# Substitutions in a minibinder against cytochrome C

Target, cytochrome C from *Sulfuriferula nivalis*: MLLLTFCGSANADEQDTRQKISMPEAVKTDMLSRMRDHLLALHEIQVAIAHGELDKASDIAETRIGVSSMQPQMQQGTAAYMPQAMRMMGMEMHKSASRFARTATEGDTIRALDSLSTVTEQCVACHAAYKLN

Starting binder: DDDDDDDFDDFEDMIEDLLDDAAEDFRRRRRRRSRRRTRRVIRYDIRFLVSLIGSMTDRQKARIIRLIRRYHRLFGLR

Predicted structure:
Amino acid sequence: MLLLTFCGSANADEQDTRQKISMPEAVKTDMLSRMRDHLLALHEIQVAIAHGELDKASDIAETRIGVSSMQPQMQQGTAAYMPQAMRMMGMEMHKSASRFARTATEGDTIRALDSLSTVTEQCVACHAAYKLN
Amino acid sequence: DDDDDDDFDDFEDMIEDLLDDAAEDFRRRRRRRSRRRTRRVIRYDIRFLVSLIGSMTDRQKARIIRLIRRYHRLFGLR
């Protein structure tokens, strides 16, 4: 067996094709804090689902990720620094989380998890396409 | 500020899409508890829209108030 060269291996820094997004420092700090809060909210949602507390999962999703969570970033004017495609992904994430919040109230754990995957799909898509400077 | 509101137009479109989706969900719900729980989620949307009014222009405020009235009508809220 001769040496095999793996040409497809990726180093995130050197083969990163994500579009760099520039924001004023205050807007960037707020957005990064919001991204950490989204991760925490997803964890709390998962815990609530595991405990059979689907109403709690619903409230967390709507107030922390859903459309009802948007006031701070609207007041911060964050959208002005985002490409249109990135803004649309953000809007779809918020709508999907609000749809999850309604779906979770139906009491079916598998349907709730399936609906939650549409939220995390938006998280994955945006993070695969964009990075903050 | 913002007499030219492409971002607000996109926001309003998003809210209308959400409203239509939620109204369809609500019409399909047969159990009283499930409809009550849907209304609870909808009340967060209304509270959120109300919270935006203080920072809006008069034209934007009128558009937000129209959305709030549509929520009340479609979900039987008071």

All structures and outcomes here are computed predictions, not experimental measurements.

## F11->M

What happens when the binder's first helix takes F11->M?

Prediction: The effect is neutral, and the starting design remains the current lead. Methionine rests against target M74 as phenylalanine does, suggesting that either hydrophobic side chain serves. Elsewhere, the links from binder D7 to target R87 and from binder S51 to target Q71 disappear.

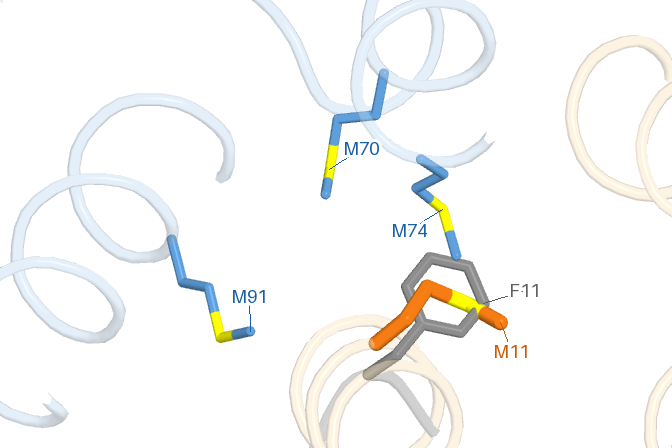
F11->M near target M70, M74 and M91, with the old side chain gray, the new one orange and target residues blue. Throughout, dashed lines are the polar contacts of just the one model drawn; the discussion ignores those that don't recur across predictions.

## F48->L

How does F48->L, in the binder's second helix, fare?

Prediction: The effect is strongly negative, so the mutant is dropped. The phenylalanine ring lies against target V67, S68, M70, Q71 and M74. Leucine is hydrophobic too, but may be too small to cover this patch. The mutant cannot be placed reliably, so its contacts are unknown.

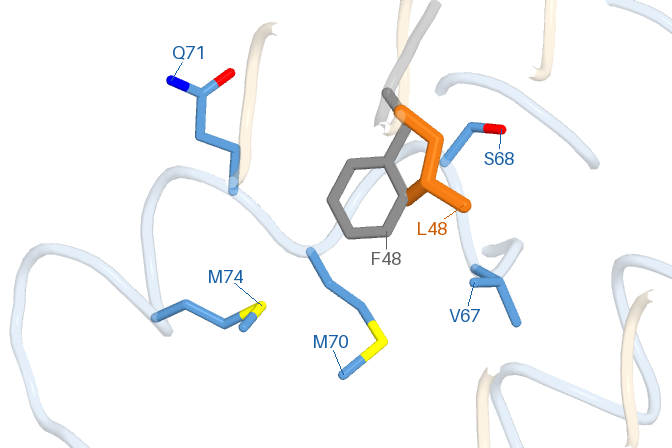
F48->L overlaid on the earlier design's pose, with target V67, S68, M70, Q71 and M74.

## A22->M

What does A22->M do in the binder's first helix?

Prediction: It has a negative effect, and alanine stays. Both side chains touch target R102, but the mutant loses contacts elsewhere with target M74, T105 and T63. The extra bulk may shift how the binder sits.

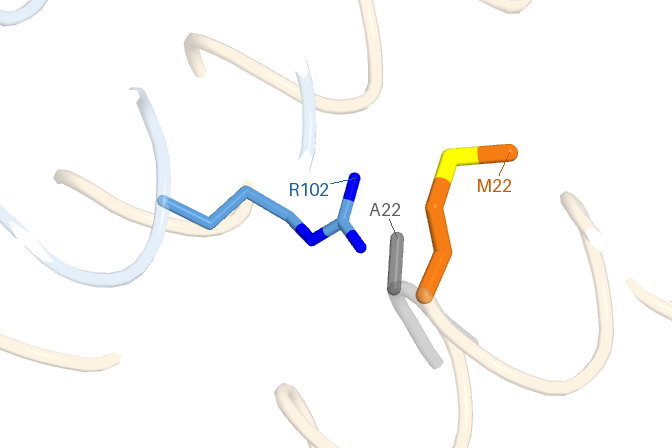
A22->M beside target R102.

## F48->Q

What follows from F48->Q in the binder's second helix?

Prediction: A strongly negative effect rules this mutant out. No dependable pose emerges to compare with the ring's packing around target V67, M70 and M74. Polar glutamine is probably a poor partner for these nonpolar residues, and the leucine result suggests that size or shape also matters.

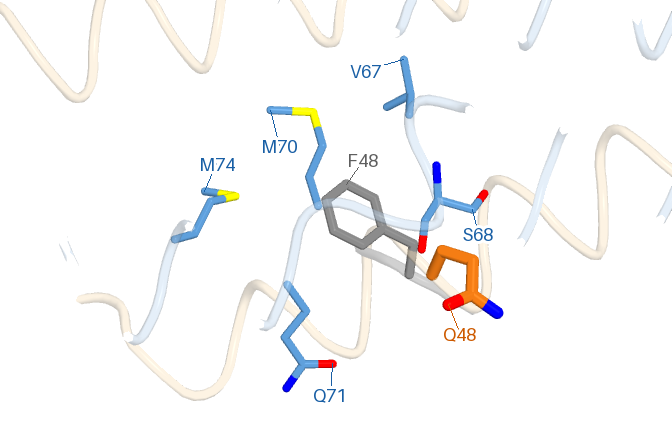
F48->Q overlaid on the earlier design's pose, with target V67, S68, M70, Q71 and M74.

## D7->F

How does the binder respond to D7->F in its first helix?

Prediction: The effect is positive, and this mutant becomes the current lead. Aspartate's salt bridge with target R87 gives way to packing against target M74, A79 and M91. Covering these hydrophobic side chains is plausibly worth more than the charge pair.

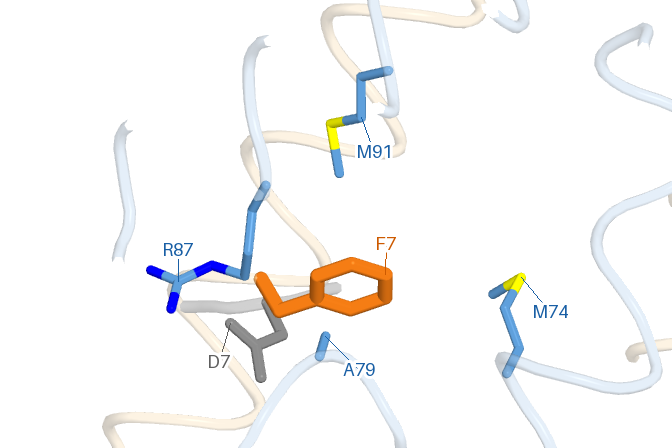
D7->F with target M74, A79, R87 and M91.

## A22->V and R28->G

What comes of pairing A22->V with R28->G in the binder's first helix?

Prediction: Together they have a strongly negative effect, and neither is kept. Valine touches target R102 as alanine does, while position 28 has no lasting contact in either form. Binder L18, D21 and R37 lose interactions with target S98, R102 and T105, respectively. Valine and glycine both favor helices less than the residues they replace, but their effects cannot be separated.

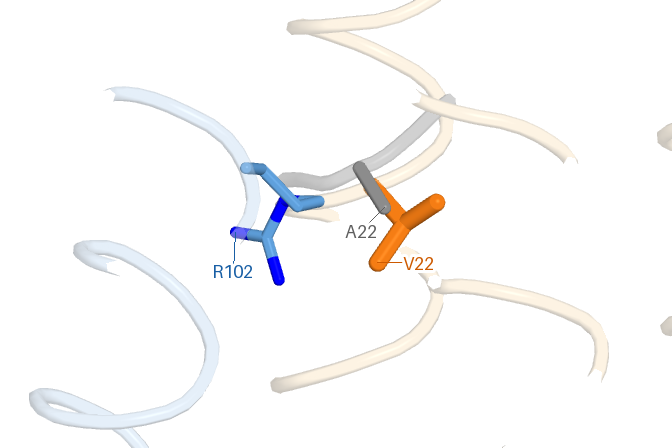
A22->V beside target R102.

## D21->L

What is the effect of D21->L in the binder's first helix?

Prediction: It is negative, so the current lead stands. Aspartate forms salt bridges with target R99 and R102, whereas leucine only grazes R99. Binder D25 also loses its bridge to R102. Despite some new packing by binder I15 and L18, these arginines seem to prefer an acidic partner here.

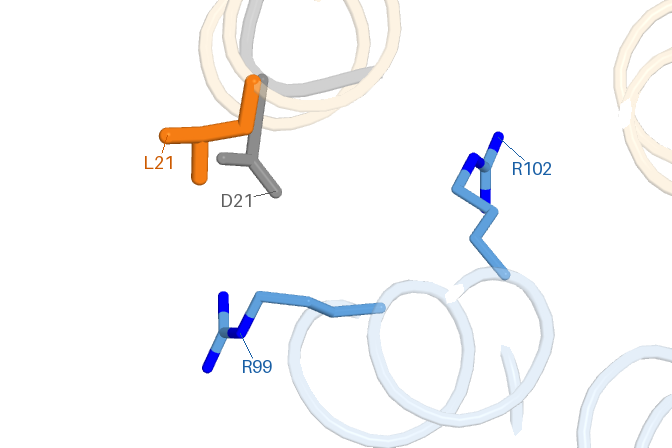
D21->L with target R99 and R102.

## V41->F

How does V41->F, in the binder's second helix, turn out?

Prediction: The mutant is discarded after a strongly negative effect. Valine fits against target E62, A101 and R102, while phenylalanine contacts T105 instead. Binder R29 loses its hydrogen bonds to target R102 and T105, and binder D21 its salt bridge to R102. The ring is probably too large for valine's space.

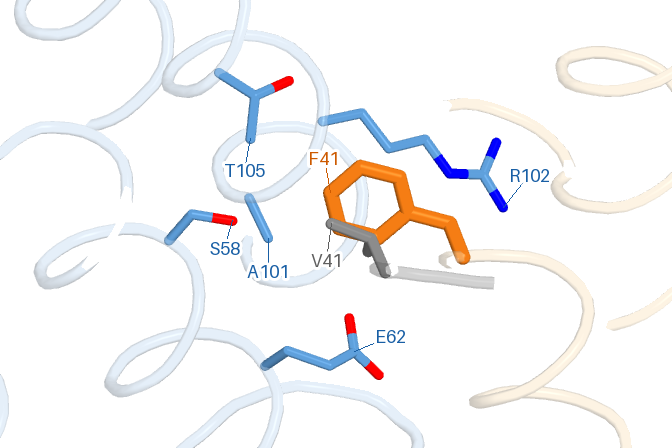
V41->F with target S58, E62, A101, R102 and T105.

## Y44->S

What does Y44->S change in the binder's second helix?

Prediction: Its effect is negative, and tyrosine is retained. Serine hydrogen-bonds to target S68 but gives up tyrosine's packing across target D59, E62 and T63. So short a side chain probably leaves too much of that surface uncovered.

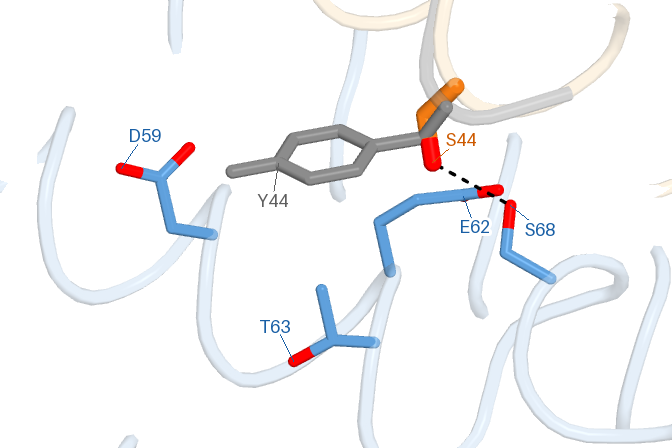
Y44->S with target D59, E62, T63 and S68.

## D21->E and T38->L

What happens with D21->E in the binder's first helix and T38->L in its second?

Prediction: The combined effect is positive, and both enter the current lead. Glutamate keeps the salt bridge to target R99 but not the one to R102. Leucine settles against target R102, where threonine only brushes R102 and T105, and binder I15 gains contact with target V67. Leucine may suit the nonpolar stretch of the arginine, though neither substitution can be credited alone.

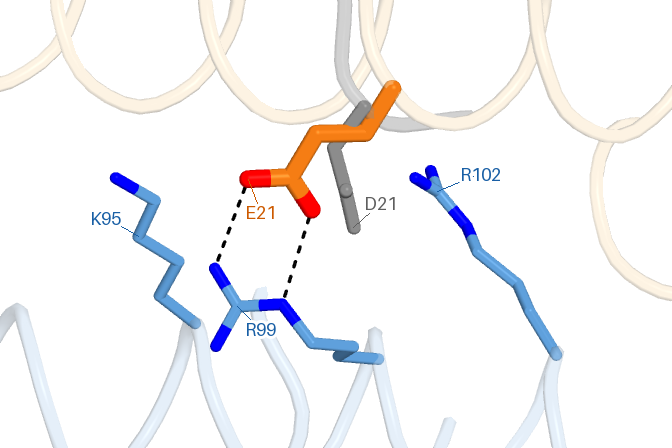
D21->E with target K95, R99 and R102.

## D17->E

How does D17->E fare in the binder's first helix?

Prediction: There is little change, so aspartate stays. The longer glutamate preserves the salt bridge to target K95, lies against that lysine and also pairs with target R99. The contacts do not explain why these additions bring no gain.

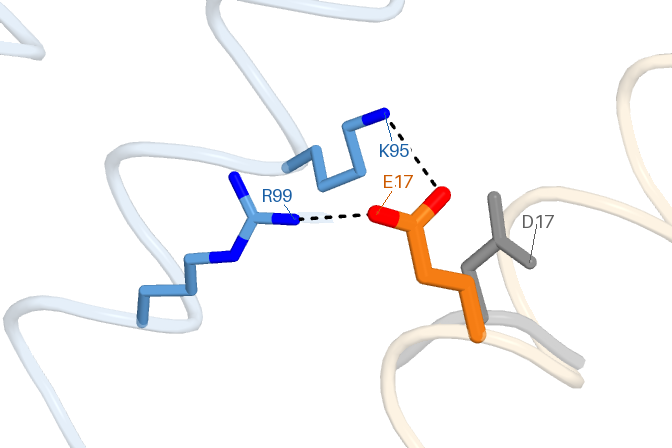
D17->E with target K95 and R99.

## R37->P

What results from R37->P in the binder's second helix?

Prediction: The effect is neutral, and proline is not adopted. It still touches target T105, but lacks arginine's salt bridge to target D55 and hydrogen bond to the T105 backbone. Those polar links may contribute little overall.

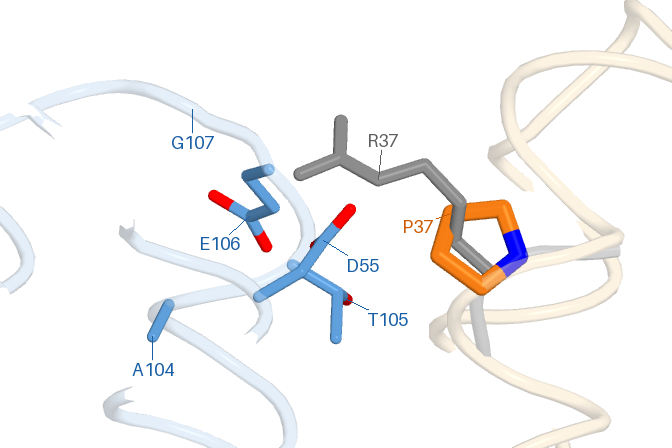
R37->P with target D55, A104, T105, E106 and G107.

## F7->M

Where does F7->M, in the first helix, leave the binder?

Prediction: It comes out about level with the current lead, which keeps phenylalanine. The ring meets target M74, A79 and M91, whereas methionine meets A79 and R87. A sizeable hydrophobic side chain seems sufficient here, aromatic or not.

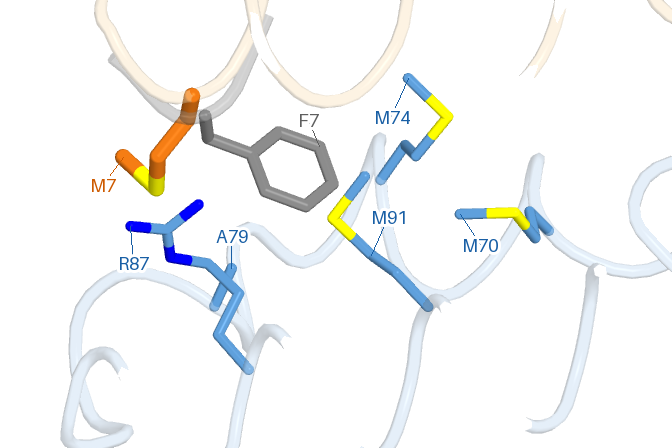
F7->M with target M70, M74, A79, R87 and M91.

## Y44->H

What does Y44->H do in the binder's second helix?

Prediction: Its effect is negligible, and tyrosine remains. Histidine no longer reaches target D59, but retains the packing with E62 and T63 and the backbone hydrogen bond with S68. That packing may be what separates it from serine.

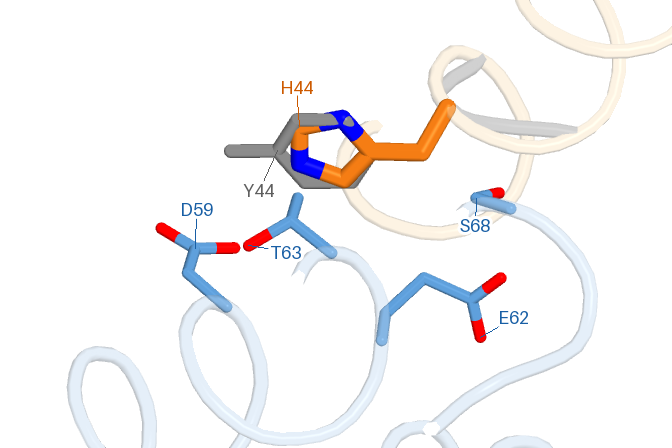
Y44->H with target D59, E62, T63 and S68.

## D45->I

How does the binder respond to D45->I in its second helix?

Prediction: A positive effect makes this mutant the current lead. Aspartate hydrogen-bonds to target S68 and pairs with R102, but sits near the like charge of target E62. Isoleucine nestles against E62 and V67, with a backbone hydrogen bond to S68, while binder E21 picks up a salt bridge to target R102. Less repulsion and more nonpolar contact probably both help.

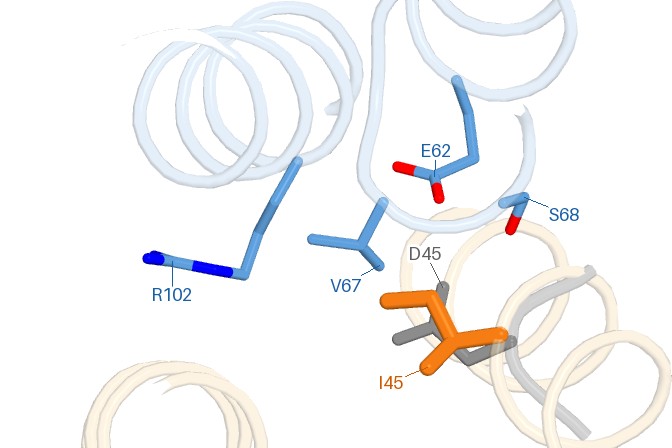
D45->I with target E62, V67, S68 and R102.

## S51->Q

What is the effect of S51->Q in the binder's second helix?

Prediction: It is neutral, so serine is kept. Serine's hydrogen bond to target Q71 is replaced by only a glancing contact, which suggests that the bond is dispensable.

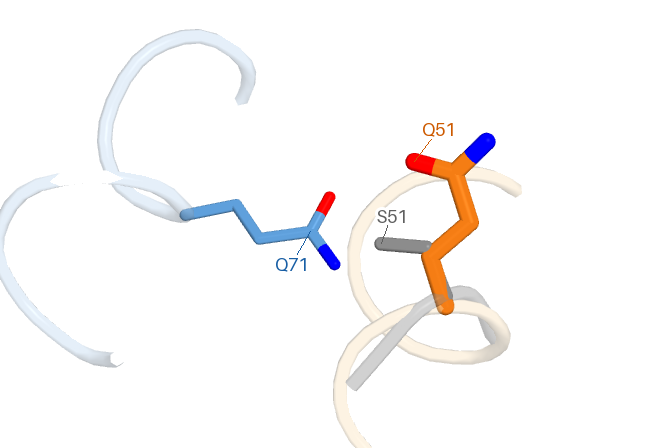
S51->Q beside target Q71.

## Y44->R

What follows from Y44->R in the binder's second helix?

Prediction: Little changes, and the current lead holds. Arginine turns tyrosine's packing against target D59 into a salt bridge and still lies along E62 and T63. The backbone hydrogen bonds between binder positions 44 and 45 and target S68 are lost. Reach appears to matter more here than a ring.

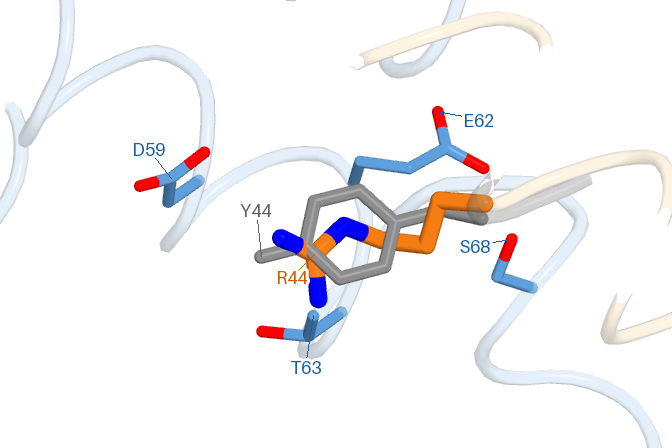
Y44->R with target D59, E62, T63 and S68.

## D7->F, D21->E, T38->L and D45->I together

The best design carries these four substitutions, and their predicted effect relative to the start is strongly positive.

Final binder: DDDDDDFFDDFEDMIEDLLDEAAEDFRRRRRRRSRRRLRRVIRYIIRFLVSLIGSMTDRQKARIIRLIRRYHRLFGLR

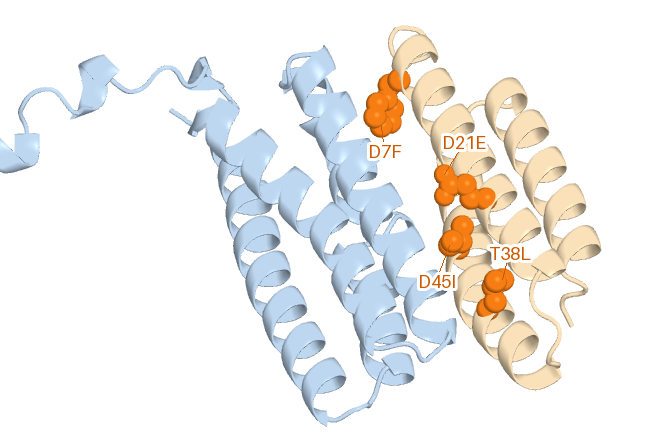
The final complex, with the target pale blue, the binder pale orange and the substituted side chains as orange spheres.

## What this target wants from a binder

The predictions favor hydrophobic cover for target V67, M70, M74, A79 and M91. Binder F48 appears central, since neither leucine nor glutamine replaces it, while positions 7 and 11 accept phenylalanine or methionine. At binder position 45, beside target E62 and V67, isoleucine is preferred to aspartate.

Target K95, R99 and R102 are met by acids at binder positions 17, 21 and 25. Binder L38 also lies against R102, although it is supported only in combination with E21. Binder position 44 does best with a side chain that spans target E62 and T63, whether tyrosine, histidine or arginine.

The models argue against added bulk at binder A22 or V41, leucine at 21, serine at 44, and A22->V combined with R28->G. An extra salt bridge, as at binder position 17, does not by itself assure better predicted binding.